The target was soluble cytochrome O from Rhodobacterales, possibly a single domain of it, and the binder was a 113-residue nanobody. All structures and binding effects were computed rather than measured, with a model's score used to judge each interface.

Target sequence: MASNHSKSLILQSFESDRMDLEAFIPVFYRMLFATHPDLRALFPKDTARLEEKMLAALTHIAEAVEDTGRLNAILNKLGETHRKMQVSDAHFDGFIKSFTGALAHTLGPEWNDEMQQAWSDFLVYVAMKMNFLSSQRHKETQP

Starting nanobody: DVQLQASGGGSVQAGGSLRLSCVASQNISRFKYLGWYRQVPGSQRERVALIYRRVAVEAGSVEGRFTISRDNAKNSIYLQMNNLKPEDSAVYYCRASNSGVYWGQGTQVTVSS

The predicted pose of the binder on its target:
Amino acid sequence: MASNHSKSLILQSFESDRMDLEAFIPVFYRMLFATHPDLRALFPKDTARLEEKMLAALTHIAEAVEDTGRLNAILNKLGETHRKMQVSDAHFDGFIKSFTGALAHTLGPEWNDEMQQAWSDFLVYVAMKMNFLSSQRHKETQP
Amino acid sequence: DVQLQASGGGSVQAGGSLRLSCVASQNISRFKYLGWYRQVPGSQRERVALIYRRVAVEAGSVEGRFTISRDNAKNSIYLQMNNLKPEDSAVYYCRASNSGVYWGQGTQVTVSS
Repeated sequence: MASNHSKSLILQSFESDRMDLEAFIPVFYRMLFATHPDLRALFPKDTARLEEKMLAALTHIAEAVEDTGRLNAILNKLGETHRKMQVSDAHFDGFIKSFTGALAHTLGPEWNDEMQQAWSDFLVYVAMKMNFLSSQRHKETQP
Repeated sequence: DVQLQASGGGSVQAGGSLRLSCVASQNISRFKYLGWYRQVPGSQRERVALIYRRVAVEAGSVEGRFTISRDNAKNSIYLQMNNLKPEDSAVYYCRASNSGVYWGQGTQVTVSS
């Protein structure tokens, strides 16, 4: 996890009067699939279930941002449930761009370059703790 | 073509500290992942710490005690190990990867109680 300042920017985003996670998540997925139509086929057709699972994950993450041990336990469990997924670096870059784009839309004038960087780094941290990227897992057990 | 030279291992008593170093023969900014792994005989190598982009993570078993870092100017990767425990005893390997995977030769860490 980055500095206490970066952590506080993540908390500000979740606690902002402009933030409604139930409203944010559909915005994020619309941006993701609009900018990366090739990803749509990799996701379930039932968008309500997809959004419900994301809401649960983000809610748990938001509650744990200030408690690194709790956060890492949540992320490890999320990684276990997603162990079979093959997420490329290019797809993850699209994820970051769409997620931070949705944040910029939702937070409006509160959004700035510093928050952009903090969120980009946080999303990378989340992915790394989840062991989410296929490139991360490449030949890790071979000497 | 890419060589990684690990050093800094040794014997310490529980509670002690060590700093491992790994020097690459090429510019380390070219690698997507930089990491430290450890292996006890009879077990698989386990990831201890990893750097990807601007972000470093450490395994839960060593969180708060170990810190991975890099110095691009010195083509070096480090593992600062504090409050060492006997279960940290292992051969530690640095690793660098992009499309290919490169391993250091390993450096032994032995922690006595």

The site spanned a helical face of the target, including Asp89, Asp93, Asp121, Val124, Tyr125 and Met128, and continued into the loop from His138 to Pro143. The nanobody's CDR2 lay across the helices, while CDR3 and nearby framework residues met the loop. Numbering is sequential along each chain, not by an antibody scheme. Every swap was made in the nanobody, on the best design so far, called the baseline.

## Design 1: positions 57, 58 and 98

Val57→Ile and Glu58→Tyr in CDR2 were combined with Asn98→Glu in CDR3. Val57 had packed against the target's Tyr125, Met128 and Lys129, the backbone of Glu58 had hydrogen-bonded to Lys129, and Asn98 had no stable partner.

Predicted affinity rose, and all three swaps entered the baseline. Each position kept its contact pattern, although a few contacts elsewhere were lost. The larger isoleucine may have filled its patch more fully, but this design could not separate the three effects.

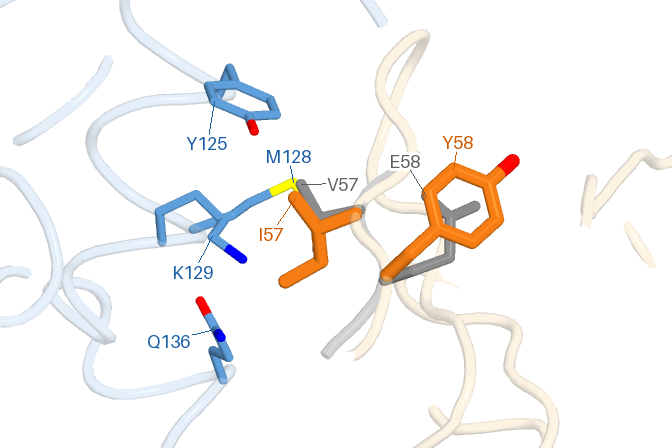
Val57→Ile and Glu58→Tyr beside target Tyr125, Met128, Lys129 and Gln136, with old side chains in gray, new ones in orange and target residues in blue. Dashes in these pictures mark polar contacts in a single prediction; some don't hold up in repeat predictions, and the text doesn't count them.

## Design 2: position 52

Tyr52→Gly removed a CDR2 side chain that hydrogen-bonded to the target's Asp89 and rested on Val124, Met128 and Leu133.

Computed binding went down sharply, and the nanobody could not be placed reliably. Glycine offers neither a ring for the nonpolar patch nor a hydroxyl for the aspartate, so both interactions were presumably lost.

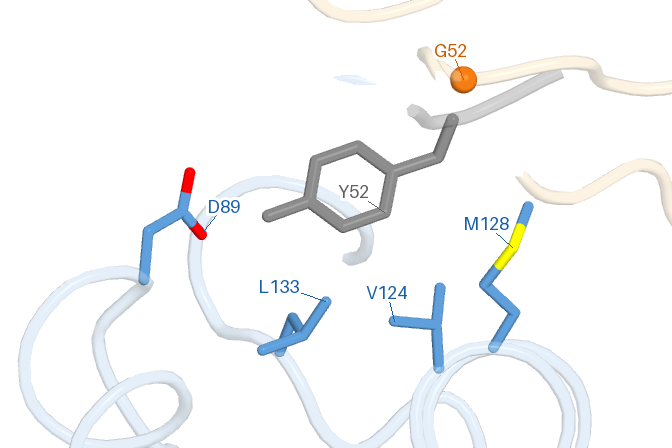
Tyr52→Gly, overlaid on the baseline pose, with target Asp89, Val124, Met128 and Leu133.

## Design 3: position 55

Val55→Trp changed a CDR2 residue nestled against the target's Asp121, Val124, Tyr125 and Met128.

The design was far inferior by the score and had no dependable pose. The indole ring was probably too large for a space that valine already fitted closely.

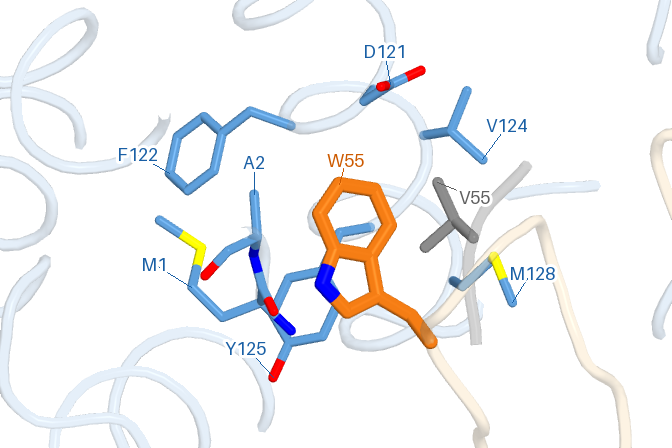
Val55→Trp among target residues including Asp121, Val124, Tyr125 and Met128.

## Design 4: positions 53, 98 and 101

Arg53→Leu in CDR2 accompanied Glu98→Gln and Val101→Arg in CDR3. Arg53 had formed a salt bridge with the target's Asp93, while the other two lacked persistent contacts in this baseline.

Together the swaps were predicted to diminish binding greatly, and the binding mode became uncertain. Leucine cannot pair with an aspartate, which offered one explanation, but the CDR3 swaps may also have contributed.

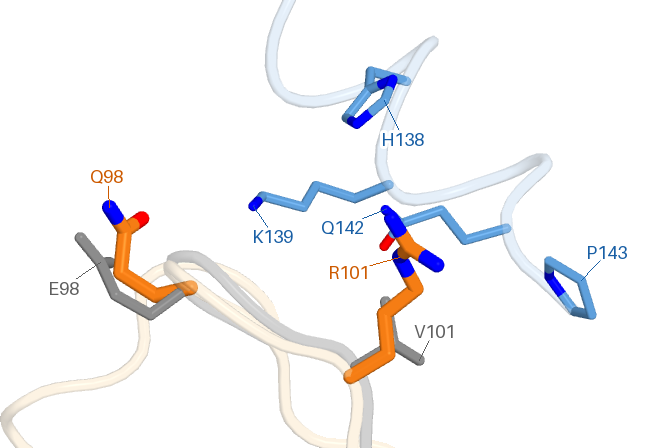
Val101→Arg and Glu98→Gln, overlaid on the baseline pose, with target His138, Lys139, Gln142 and Pro143.

## Design 5: position 98

Glu98→Ser replaced an acidic CDR3 residue that made no lasting contact with the target.

This design was predicted to bind better and became the baseline. Ser98 found no steady partner either, but the nanobody's Arg95 gained packing against the target's Glu140. Removing a negative charge may have eased the approach to that glutamate, although the effect appeared indirect.

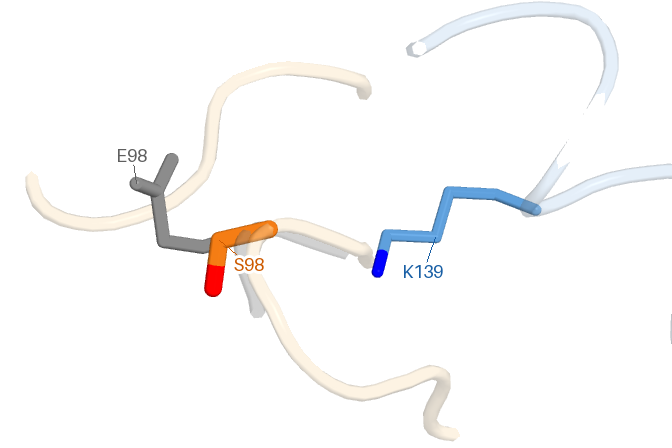
Glu98→Ser with target Lys139.

## Design 6: position 52

Tyr52→Asn put a small amide in place of the ring that linked the target's Asp89 with Val124, Met128 and Leu133.

Predicted affinity fell steeply, with no trustworthy model of the complex. Asparagine can donate hydrogen bonds, but it was probably too short to reach Asp89 and too polar to cover the hydrophobic residues.

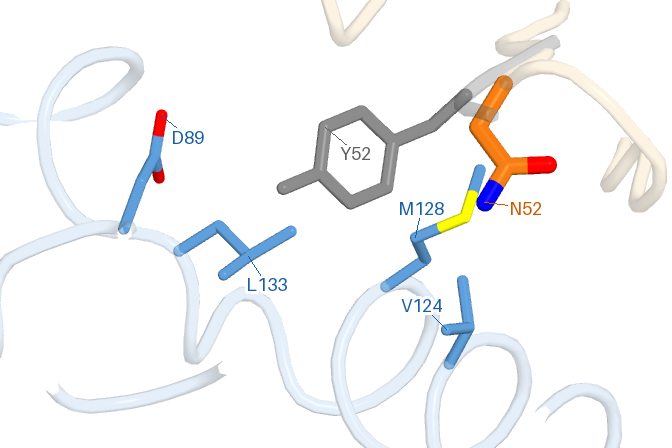
Tyr52→Asn with target Asp89, Val124, Met128 and Leu133.

## Design 7: position 57

Ile57→Val restored the starting residue where isoleucine lay against the target's Tyr125, Met128 and Lys129.

Computed binding went down, so Ile57 stayed. Valine touched the same residues, suggesting that isoleucine's extra carbon improved the closeness of the fit. The reversal also implied that Val57→Ile had contributed to the gain in design 1.

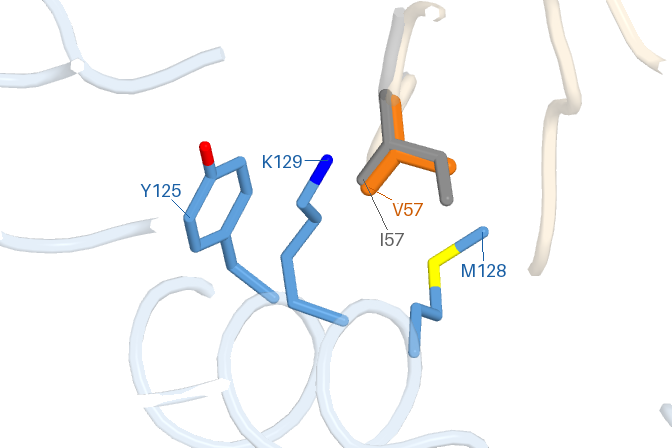
Ile57→Val against target Tyr125, Met128 and Lys129.

## Design 8: position 50

Leu50→Ile moved the branch point of a CDR2 side chain in contact with the target's Met128 and Gln136.

Despite the similar chemistry, the design was predicted to bind much worse, and its placement was unreliable. The two residues are isomers, so shape was the likely cause: branching next to the backbone may have crowded neighbors or shortened the reach toward Met128.

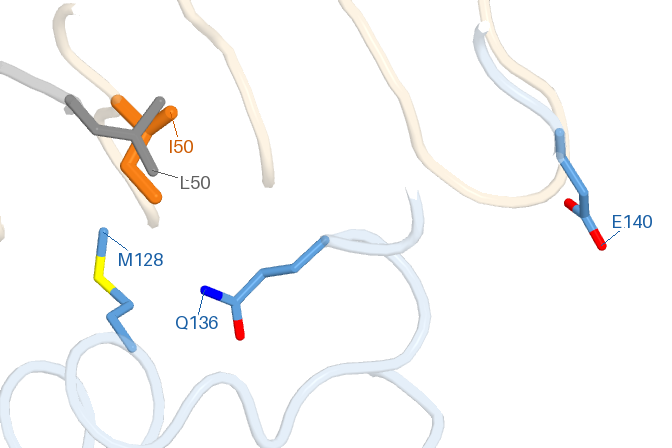
Leu50→Ile near target Met128, Gln136 and Glu140.

## Design 9: positions 56, 58 and 95

Ala56→Pro and Tyr58→Leu in CDR2 were made with Arg95→Asn in CDR3. The backbones of Ala56 and Tyr58 had hydrogen-bonded to the target's Met1 and Lys129, respectively. Arg95 had bonded to the Lys139 backbone and leaned on Glu140.

The combination was markedly inferior by the score. Pro56 only grazed Met1 and Tyr125, Leu58 kept the backbone bond, and Asn95 had no stable partner. The nanobody's Leu50 also lost contact with Gln136, and its Val55 with Met128, despite new contacts elsewhere. Proline may have distorted CDR2, but no swap was isolated.

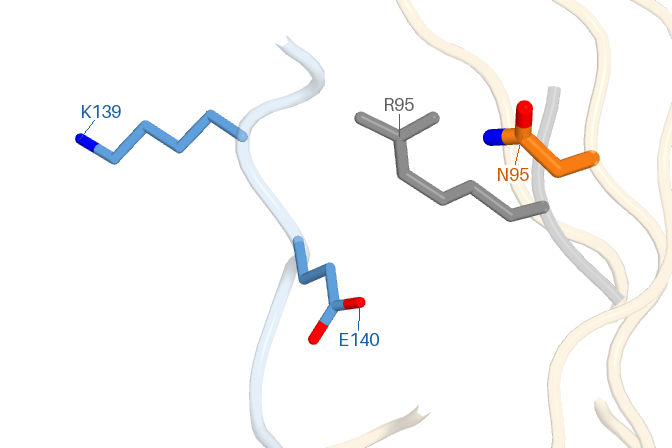
Arg95→Asn with target Lys139 and Glu140.

## Design 10: position 54

Arg54→Lys kept the charge of a CDR2 residue that hydrogen-bonded to the target's Gln117, formed a salt bridge with Asp121 and packed against both.

Predicted affinity was essentially unchanged, and the baseline was retained. Lys54 held none of those contacts steadily, while the nanobody's Trp103 gained packing on Glu140 and Ala56 lost its bond to Met1. The arginine's specific contacts apparently added little, although positive charge might still have mattered.

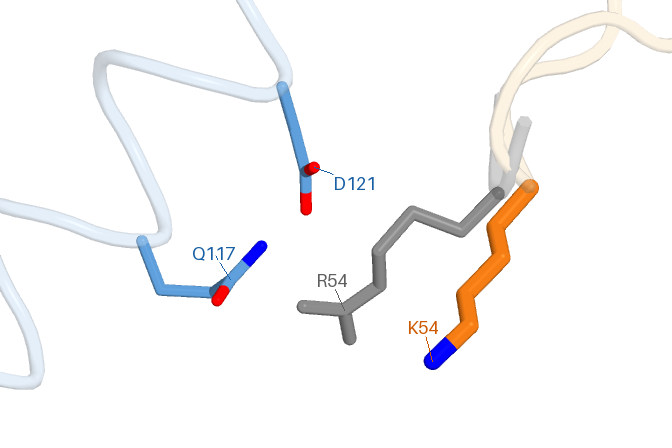
Arg54→Lys with target Gln117 and Asp121.

## Design 11: positions 52, 55 and 101

Tyr52→Phe, Val55→Gly and Val101→Ala each trimmed a side chain. Tyr52 had bonded to the target's Asp89 and covered the patch around Met128, Val55 had packed between Asp121 and Met128, and Val101 now rested on Lys139.

Computed binding dropped heavily, leaving no well-defined pose. Losing the tyrosine hydroxyl and the valine packing were both plausible causes, so the value of the hydroxyl alone remained unknown.

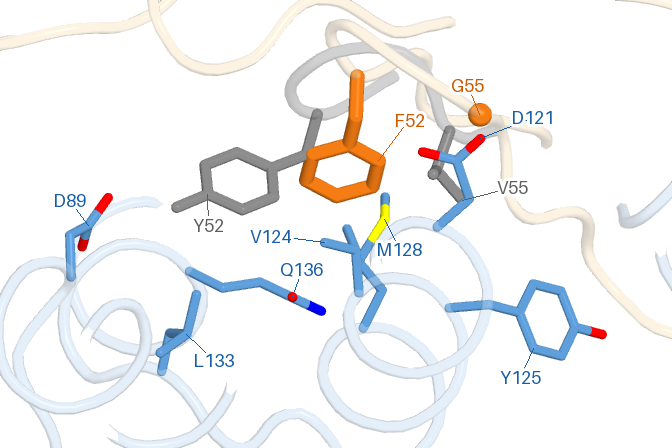
Tyr52→Phe and Val55→Gly, overlaid on the baseline pose, with target residues including Asp89, Val124, Tyr125 and Met128.

## Design 12: positions 33, 51 and 55

Tyr33→His in CDR1 joined Ile51→Val and Val55→Ser in CDR2. Tyr33 had packed against and hydrogen-bonded to the target's Ser135 and Gln136. Ile51 had only brushed Met128, whereas Val55 sat against Asp121, Val124, Tyr125 and Met128.

These swaps were predicted to diminish binding severely, and the model could not settle on a pose. Histidine may have lacked tyrosine's reach, and serine would suit the largely nonpolar patch poorly, but their effects could not be separated.

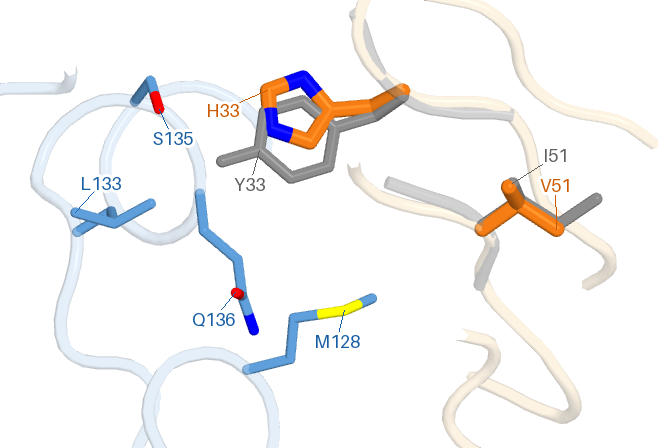
Tyr33→His and Ile51→Val, overlaid on the baseline pose, with target Met128, Leu133, Ser135 and Gln136.

## Design 13: position 52

Tyr52→Arg introduced a positive charge where tyrosine met the target's Asp89, Val124, Met128 and Leu133.

The design was predicted to bind far worse and had no credible pose. Arginine could in principle pair with Asp89, but its flexible, charged side chain probably could not replace a ring on the nonpolar patch. Like glycine and asparagine, it pointed to a need for aromatic packing here.

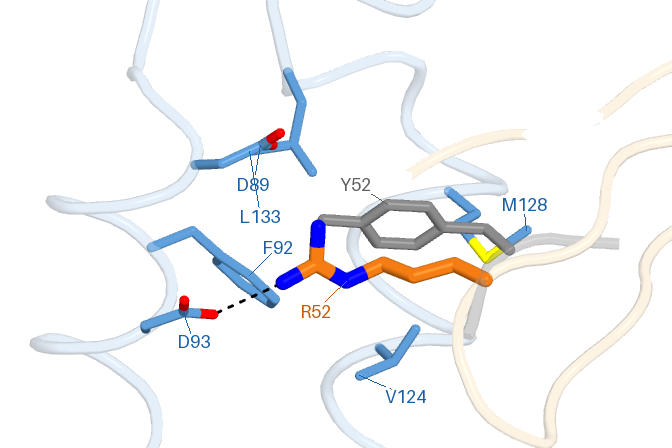
Tyr52→Arg with target residues including Asp89, Asp93, Val124, Met128 and Leu133.

## Design 14: position 95

Arg95→Tyr exchanged the CDR3 residue that hydrogen-bonded to the backbone of the target's Lys139 and lay against Glu140.

The swap was predicted to boost binding and was carried forward. Tyr95 gave up both interactions and only lightly touched His138, so the contacts did not explain the gain. Tyrosine may have supported the shape of CDR3 or reduced positive charge near Lys139.

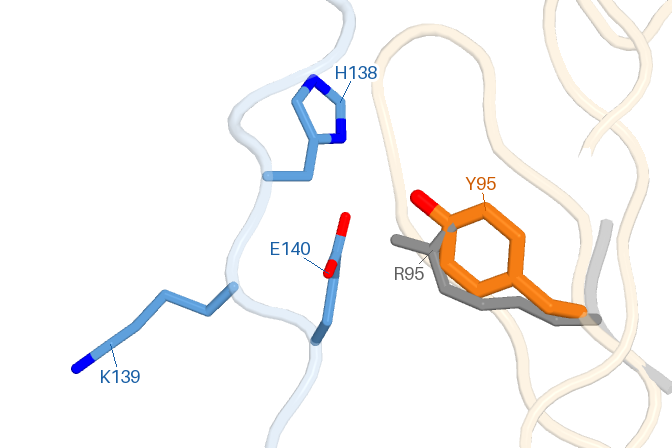
Arg95→Tyr beside target His138, Lys139 and Glu140.

## Design 15: positions 50, 51 and 53

Leu50→Tyr, Ile51→Ser and Arg53→Thr all altered CDR2. Leu50 had contacted the target's Met128 and Gln136, Ile51 had skimmed Met128, and Arg53 had paired with Asp93.

Predicted affinity fell greatly, and the complex was no longer modelled with confidence. Crowding at position 50, weaker loop support at 51 and the missing charge at 53 were all possible causes.

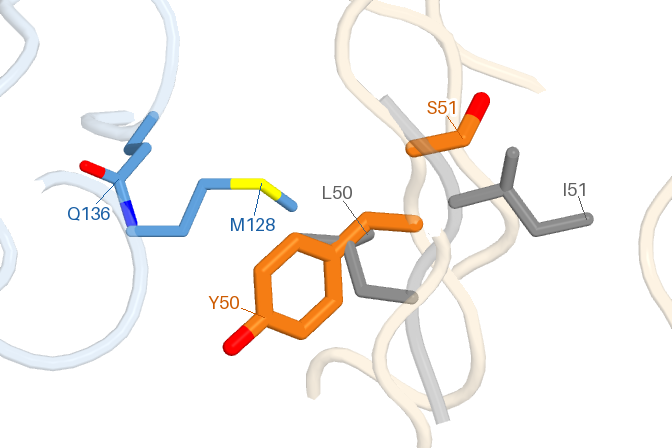
Leu50→Tyr and Ile51→Ser with target Met128 and Gln136.

## Design 16: position 53

Arg53→Leu, this time alone, replaced the residue that formed the salt bridge to the target's Asp93.

By the score, the design was far inferior. Leu53 made only glancing contact with Val124, and the nanobody also lost the Tyr58 backbone bond to Lys129 and the packing of Glu63 on Thr68. The salt bridge probably helped orient the whole binder, and its loss might have sufficed to explain designs 4 and 15.

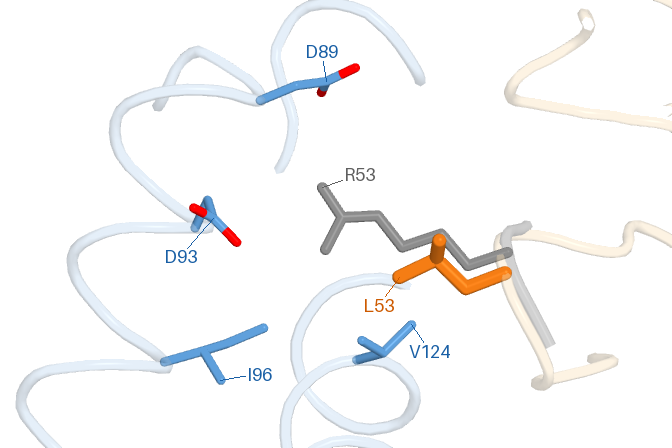
Arg53→Leu with target Asp89, Asp93, Ile96 and Val124.

## Design 17: position 97

Ser97→Asp added a negative charge to a CDR3 position that only just reached the target's His138.

Computed binding went down, and serine was kept. Asp97 came into slight contact with Arg137 but formed no salt bridge. These marginal contacts explained little, although the result echoed the preference for serine over an acid at position 98.

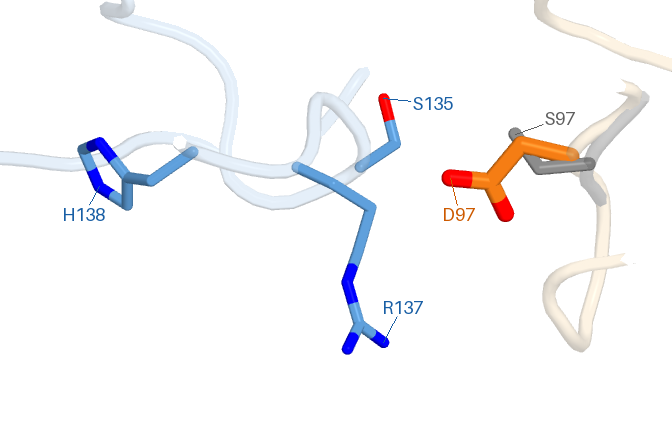
Ser97→Asp near target Ser135, Arg137 and His138.

## Design 18: position 57

Ile57→Phe placed an aromatic ring where isoleucine packed against the target's Tyr125, Met128 and Lys129.

The swap was predicted to diminish binding sharply, and no reliable pose emerged. Taken with the valine result, this suggested a narrow size range, with valine underfilling the space and phenylalanine exceeding it.

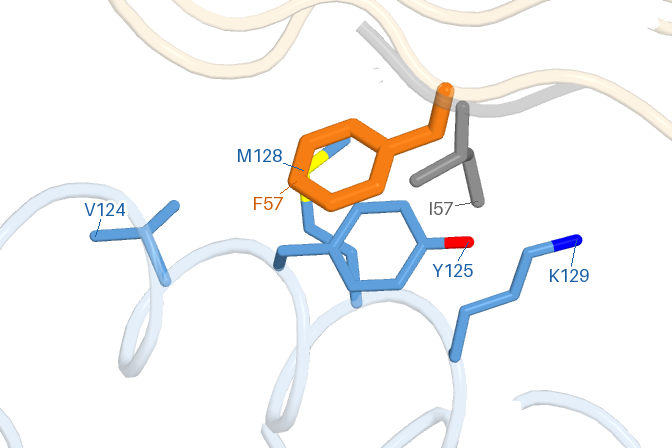
Ile57→Phe, overlaid on the baseline pose, with target Val124, Tyr125, Met128 and Lys129.

## Overall result

Design 14 was the best, with a confidently modelled interface and much higher predicted affinity than the start. It carried Val57→Ile, Glu58→Tyr, Arg95→Tyr and Asn98→Ser.

Final nanobody: DVQLQASGGGSVQAGGSLRLSCVASQNISRFKYLGWYRQVPGSQRERVALIYRRVAIYAGSVEGRFTISRDNAKNSIYLQMNNLKPEDSAVYYCYASSSGVYWGQGTQVTVSS

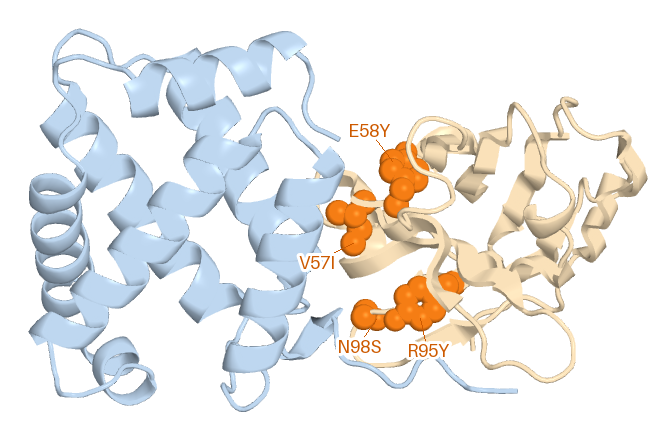
The final complex, with the target in pale blue, the nanobody in pale orange and side chains that differ from the start as orange spheres.

## What the target favored

The predictions favored a closely fitted CDR2 over the target's Val124, Tyr125 and Met128. That meant leucine at nanobody position 50, a compact valine at 55 and isoleucine at 57. They also favored Tyr52, which joined nonpolar packing to a hydrogen bond with Asp89, and Arg53, which paired with Asp93. Position 54 tolerated lysine. Nanobody Lys32, Tyr33 and Arg47 kept their contacts with Asp89, the Ser135–Gln136 segment and Glu140, respectively, but none was tested alone.

In CDR3, the predictions favored tyrosine at 95 and serine over acidic residues at 97 and 98, for reasons the contacts left unclear. They argued most strongly against bulky rings at 55 or 57, isoleucine at 50, nonaromatic residues at 52 and loss of the positive charge at 53.